Interviewer: The target is an AraC/XylS-type helix-turn-helix domain-containing protein from Persicobacter diffluens, and the binder is a nanobody.

Target sequence: MLMAEILTRALAQFDEEGQREEGISLATKNALNDLEVYINENLHENILVEDLCRRIGFSKTKLHHLFKGHFGHSIYDHIKIARIRKAKSLLVTSDLAVAEIAVFVGYQSVPHFSNVFKKNVGITPIQFRKGYRRELSF

Starting nanobody: EVQLVESGGGVVQPGGSLRLSCVASRISISHSVMAWYRQTPGNQRDWLATISSKGDAAYADSVKGRFTVSRDNAKNTVYLQMNSLRPEDTALYYCRDLIRDYWGQGTLVTVSS

Here is the predicted structure of the unmutated complex.
């Protein structure tokens, strides 16, 4: 049995209609992934669940349930994770000040950003930038 | 064409104040993150202040307490209020749209006796 046949069978099993086991339909997965793209493009804004609901066409309850099932975290936690991920990218790829990055990724307070970053990454934003640049430079 | 145009620069005595403006054209800045920088001859641009679309701001230590960034989205404008000016604040001042990576052309501030 070739990999193409295995993939075809897996796709048929996970197809639309929301009829798959613990998973969700392909259409719903695509809609949730499109929502993630929207979140990533708007991290600098105040992202309201009501706006996410309107964009995807789900009730608040349905969105929370399906989002958590698909991504493994709440919407709130996912936005936090996305902001930290974007901050890590900006620390590596740009010369923006840490305080600028905090504002860029949607934090109201630089100290709060630094604490959340350290809690989730294990080191401060400054330490992260310095450590990563040392590894790239040899 | 998209333009960020700074104005309000000039000559001021130490301890004086100036208010800079940055007006955007051909784009709306109401959902953007805006920043102010300055540059002295022979040096890189120094970051001063950044303001979110909601008005949350951060400042460089060198200007904290003396400079205030603000915005008026209805006028498509960002401001930098500069108080207690010092000779070392003499520079060309730029605004920047951080989301779209646009720069203004700058306005000159000279602080001298």
């Amino acid at each position: 049995m070739l990999m193409a046949e295995i993939l075809t069978r897996a796709l048929a099993q996970f197809d639309e209609e929301g009829q798959r086991e613990e998973g969700i339909s392909l259409a719903t997965k695509n809609a949730l992934n499109d929502l993630e793209v929207y979140i990533n493009e708007n991290l600098h804004e105040n992202i309201l669940v009501e706006d996410l609901c309107r964009r995807i066409g789900f009730s608040k309850t349905k969105l929370h349930h399906l989002f958590k099932g698909h991504f493994g975290h709440s919407i709130y936690d996912h936005i936090k994770i996305a902001r930290i991920r974007k901050a890590k990218s900006l620390l590596v790829t740009s010369d923006l000040a840490v305080a600028e990055i905090a504002v860029f990724v949607g934090y109201q307070s630089v100290p709060h950003f630094s604490n959340v970053f350290k809690k989730n990454v294990g080191i401060t934003p400054i330490q992260f930038r310095k450590g990563y640049r040392r590894e790239l430079s040899f | 064409e998209v333009q960020l145009v700074e104005s309000g620069g000039g000559v001021v005595q130490p301890g004086g104040s100036l208010r800079l403006s940055c007006v955007a054209s051909r784009i709306s800045i109401s959902h953007s993150v805006m920043a102010w920088y300055r540059q002295t001859p022979g040096n890189q641009r120094d970051w001063l202040a950044t303001i979110s679309s909601k008005g949350d701001a951060a400042y460089a230590d060198s200007v904290k307490g003396r400079f205030t960034v603000s915005r008026d989205n209805a006028k498509n404008t960002v401001y930098l209020q500069m108080n207690s000016l010092r000779p070392e604040d003499t520079a060309l001042y730029y605004c920047r749209d951080l989301i779209r990576d646009y720069w203004g052309q700058g306005t000159l501030v000279t602080v001298s006796s």

Where do they meet?

Designer: The target offers helix residues Ala99, Glu100, Val103 and Phe104, bordered by loops carrying His44, Glu45, Leu96, Ala97 and Gln108. Numbering runs sequentially along each chain, without an antibody scheme. All structures and binding changes here are computed predictions rather than measurements.

Interviewer: What does the first step, R96N in CDR3, do?

Designer: The binder's Arg96 only grazes target Leu96, yet the mutation brings a large predicted loss. No reliable pose emerges, and so slight a contact doesn't explain why.

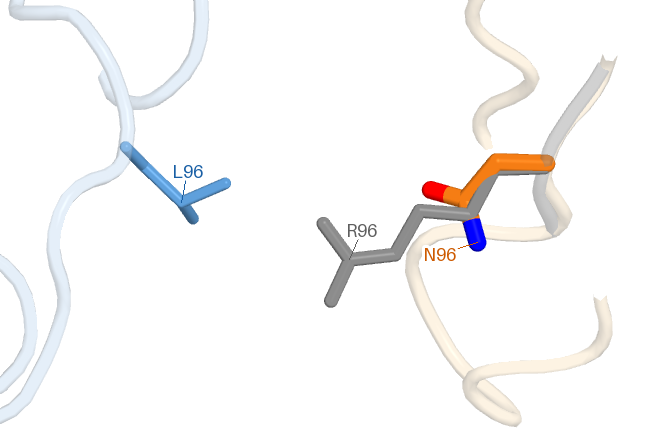
R96N is overlaid on the earlier pose near target Leu96, with the old side chain gray, the new one orange and the target blue. Dashes in these pictures mark polar contacts in a single prediction; the text follows the consensus of the predictions, so the two can differ.

Interviewer: And S53R/D56L, in CDR2?

Designer: Ser53 hydrogen-bonds to target Glu45, while Asp56 rests against target Gln108. The pair ranks far worse than the start and cannot be placed with confidence. Either mutation could be responsible.

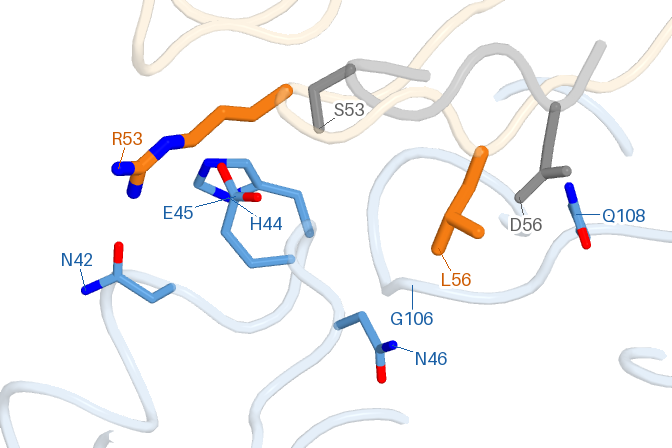
S53R/D56L is shown with target residues including Glu45 and Gln108.

Interviewer: What about L98I in CDR3?

Designer: Leu98 lies against target Phe104. Isoleucine is strongly disfavored by the calculation, leaving no dependable pose. Branching closer to the backbone may spoil the fit against the ring.

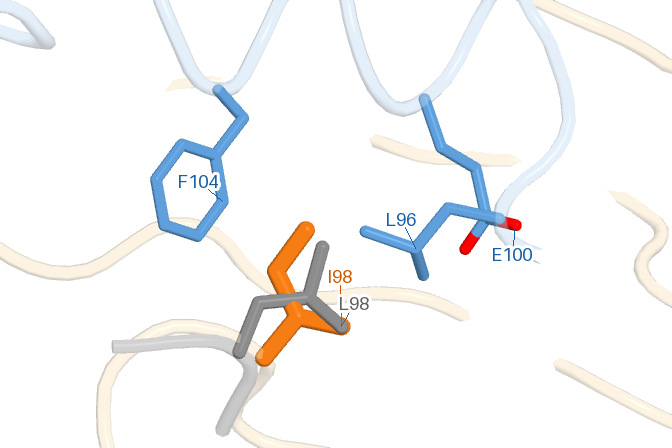
L98I appears beside target Leu96, Glu100 and Phe104.

Interviewer: How does S30A/I99V fare?

Designer: Ser30 in CDR1 has no steady target contact, and Ile99 in CDR3 touches target His44 and Phe104. The pair ranks better and becomes the incumbent, the design that later steps build on. Ala30 still makes no steady contact and the smaller Val99 keeps both partners, so the contacts neither explain the gain nor assign credit.

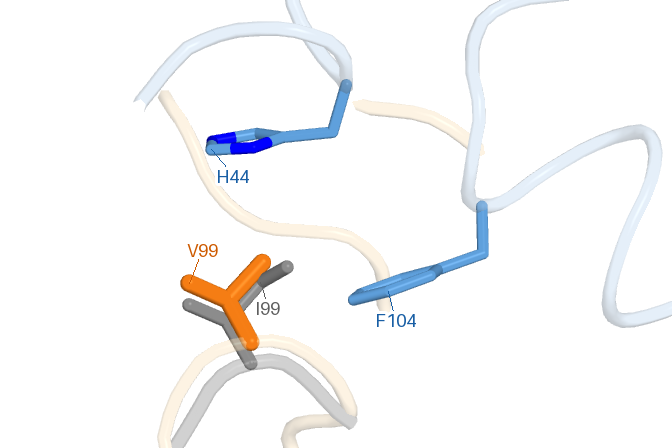
I99V is shown with target His44 and Phe104.

Interviewer: What happens with S52R in CDR2?

Designer: Ser52 just brushes target Val103. The mutation is expected to reduce affinity. Arginine hydrogen-bonds to the target backbone at His44 and Gly106 and contacts Val103 and Gly106, while binder Asp56 gains a hydrogen bond to target Gln108. However, the new positive charge sits near target Arg83, and repulsion may outweigh those additions.

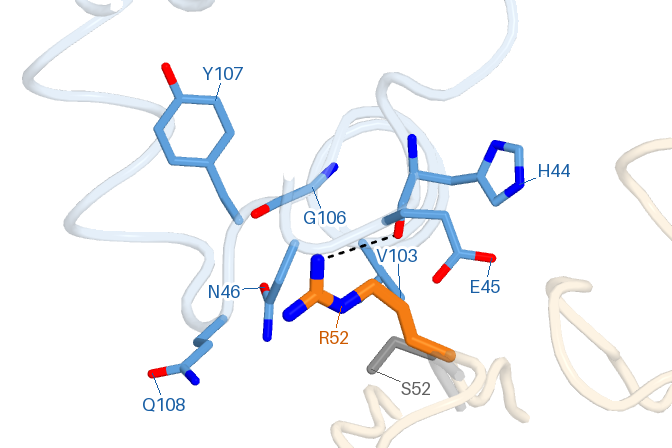
S52R is drawn among target residues including His44, Val103 and Gly106.

Interviewer: And S53R alone?

Designer: This replaces the serine bonded to target Glu45, and it ranks far below the incumbent. No convincing pose remains, even with binder Asp56 intact. Arginine may be too long for the space.

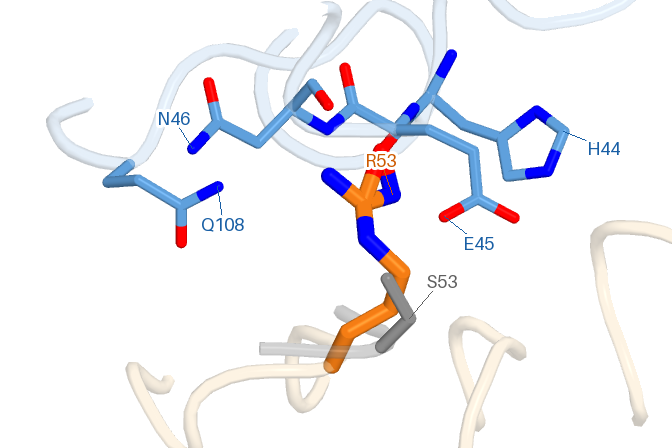
S53R appears with target His44, Glu45, Asn46 and Gln108.

Interviewer: What does T50S do in CDR2?

Designer: Thr50 hydrogen-bonds to target Glu100 and leans on target Val103. Serine gives a large predicted loss, with no trustworthy pose. It keeps the hydroxyl but lacks the methyl, suggesting that nonpolar packing matters here.

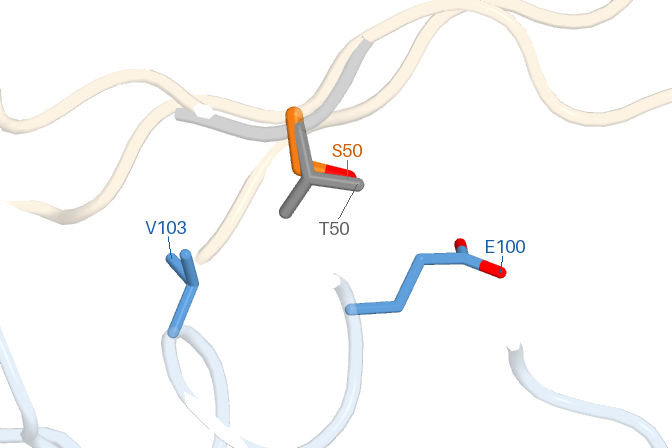
T50S is overlaid on the earlier pose beside target Glu100 and Val103.

Interviewer: And T50V?

Designer: That gives the same threonine a methyl in place of the hydroxyl that can bond to target Glu100. The calculation favors it, so it joins the incumbent. Val50 nestles against target Glu100 and Val103, although binder Trp47 loses its hydrogen bond to Glu100 and binder Ala58 its contact with target Ala99. Taken with the serine result, this suggests that a branched, nonpolar shape is worth more here than the hydroxyl.

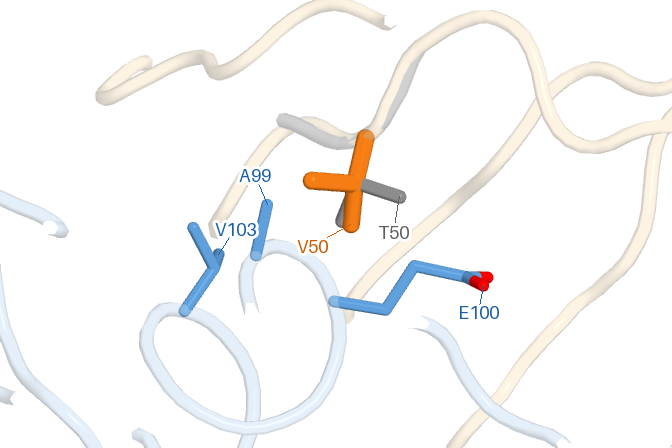
T50V is shown with target Ala99, Glu100 and Val103.

Interviewer: How about S53K?

Designer: Ser53 still has its hydrogen bond to target Glu45, and lysine is expected to reduce affinity sharply. It lies against Glu45 and forms a salt bridge, but binder His31 loses its own hydrogen bond to that glutamate. As with arginine, a long side chain probably disturbs a compact polar arrangement despite the complementary charge.

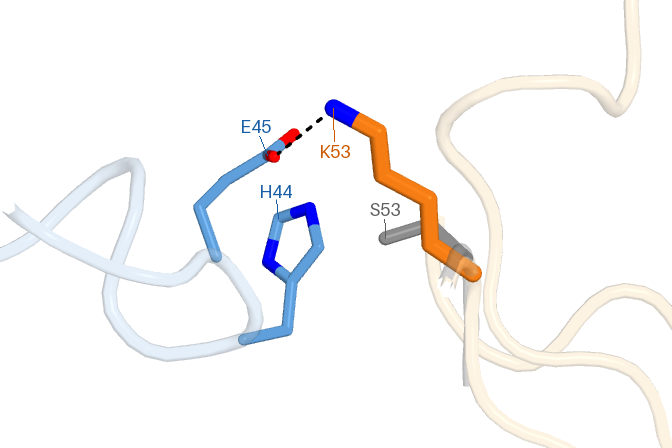
S53K appears beside target His44 and Glu45.

Interviewer: What comes of A35G/L98S?

Designer: Ala35 in CDR1 scarcely reaches target Glu100, and Leu98 contacts target Phe104. Together the mutations rank far worse. Gly35 has no steady contact, while Ser98 still meets Phe104. Lost hydrophobic surface or a looser backbone could be the cause, but their effects aren't separated.

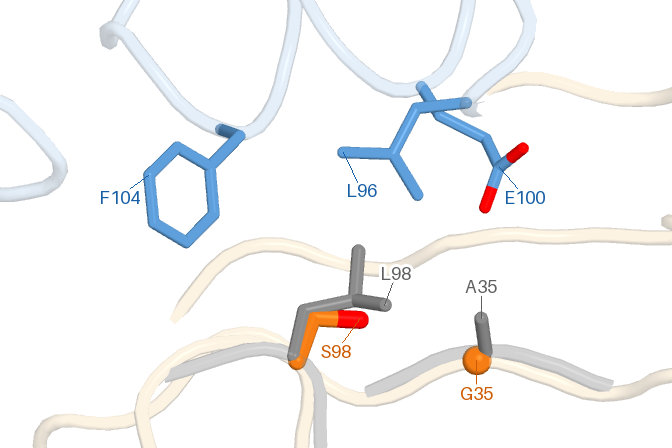
A35G/L98S is drawn with target Leu96, Glu100 and Phe104.

Interviewer: And L98G by itself?

Designer: It removes the side chain resting on target Phe104. The predicted loss is large and the pose uncertain, presumably because glycine leaves nothing to cover the ring.

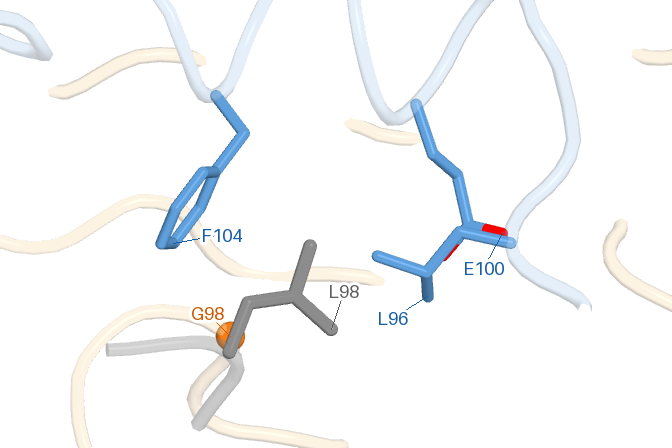
L98G is shown near target Leu96, Glu100 and Phe104.

Interviewer: What about L98F?

Designer: An aromatic ring replaces the leucine next to target Phe104. This is heavily disfavored, and no reliable placement is found. Hydrophobicity alone seems insufficient without the matching shape.

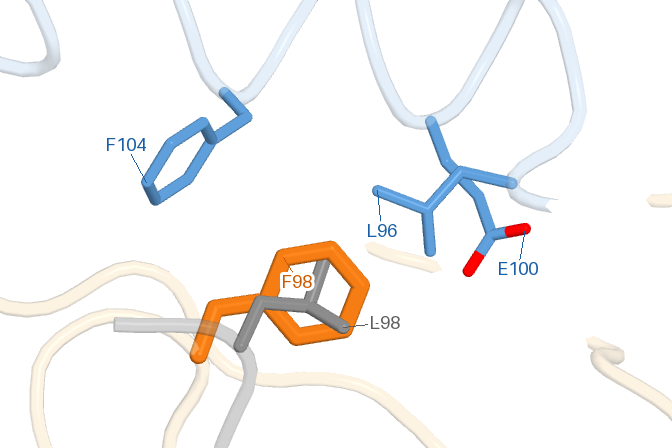
L98F appears with target Leu96, Glu100 and Phe104.

Interviewer: How does I51V/L98Y compare with the incumbent?

Designer: Ile51 in CDR2 skims target Val103, and Leu98 sits on target Phe104. The pair ranks worse. Val51 stays marginal, while Tyr98 contacts Phe104 and target Glu100, hydrogen-bonding to the latter, and binder Val50 loses its Glu100 contact. The new bond may partly offset an awkward ring, though the accompanying mutation clouds that reading.

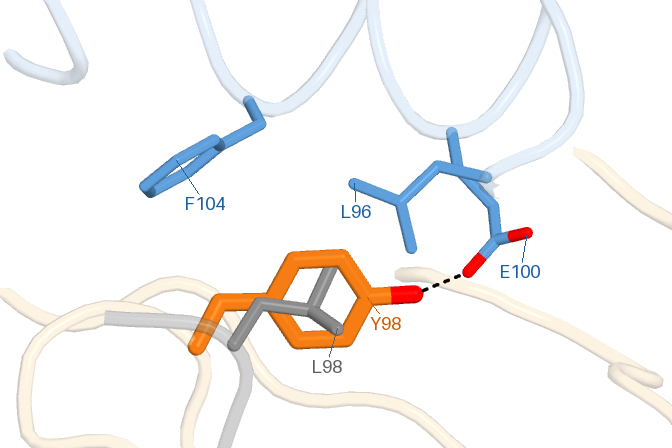
L98Y is drawn beside target Leu96, Glu100 and Phe104.

Interviewer: What does A35E do?

Designer: Ala35 lies at the edge of contact with target Glu100. Glutamate is expected to reduce affinity greatly, and yields no credible pose. Crowding one carboxylate against another is a likely cause.

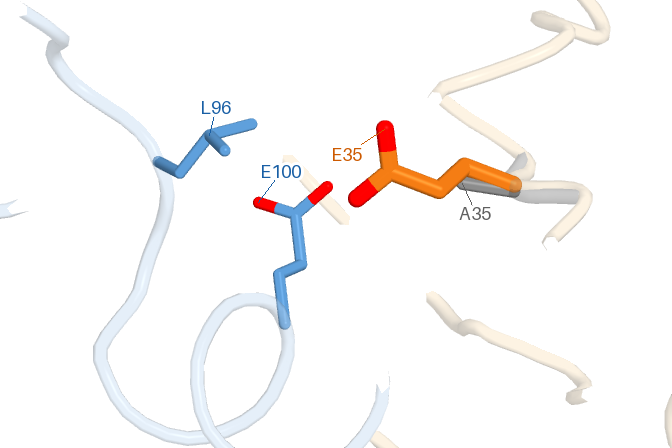
A35E is overlaid on the earlier pose near target Leu96 and Glu100.

Interviewer: And S52W/D56T?

Designer: Ser52 lightly touches target Val103, and Asp56 meets target Gln108. This step ranks far worse, with no dependable pose. Tryptophan may be too bulky, but neither mutation is tried alone.

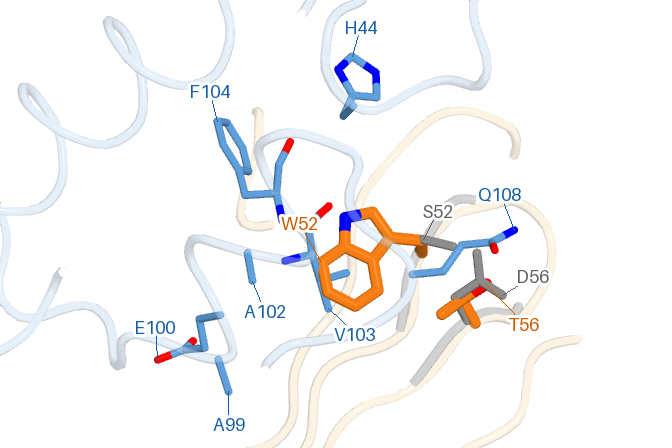
S52W/D56T is overlaid on the earlier pose among target residues including His44, Val103 and Gln108.

Interviewer: What happens with D56F?

Designer: It replaces the aspartate lying against target Gln108. The result is a predicted gain, and the mutation is kept. Phe56 retains Gln108 and also reaches target Val103, while binder Lys54 loses its contact with target Asn46. The ring probably helps by extending nonpolar coverage of the helix.

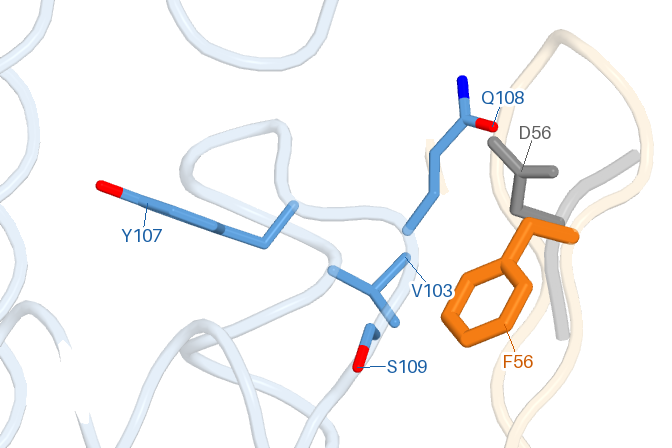
D56F is shown with target Val103, Tyr107, Gln108 and Ser109.

Interviewer: Which design ranks best overall?

Designer: The one carrying S30A/T50V/D56F/I99V. It ranks far better than the start, and its interface is predicted with confidence.

Final nanobody: EVQLVESGGGVVQPGGSLRLSCVASRISIAHSVMAWYRQTPGNQRDWLAVISSKGFAAYADSVKGRFTVSRDNAKNTVYLQMNSLRPEDTALYYCRDLVRDYWGQGTLVTVSS

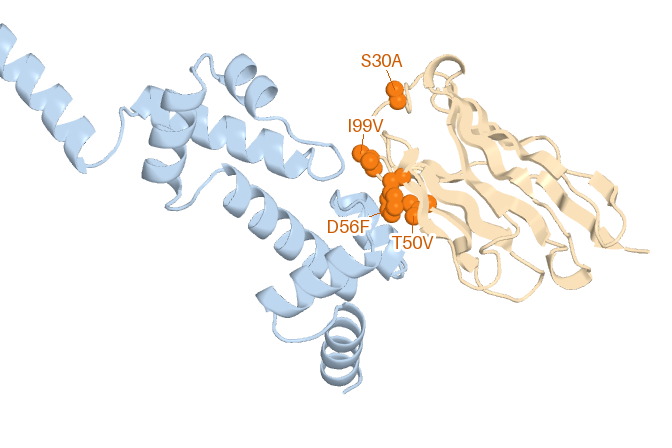
The whole final complex shows the target in pale blue and the binder in pale orange, with side chains that differ from the start as orange spheres.

Interviewer: So what does this target want from a binder?

Designer: The predictions favor closely fitted nonpolar side chains over target Val103 and Phe104. Binder Val50 and Phe56 cover the former, and Leu98 and Val99 the latter, with leucine preferred over every replacement tried at 98.

They also favor compact polar partners for target Glu45, namely binder Ser53 and His31. In the framework, Tyr37 hydrogen-bonds to target Glu100 and Trp47 lies across target Ala97, Ala99 and Glu100, though neither binder residue is varied.

On the binder, the calculations argue against long positive side chains at 52 or 53, glutamate at 35, serine at 50 and asparagine at 96. Here they appear to reward fit more than an added hydrogen bond or salt bridge.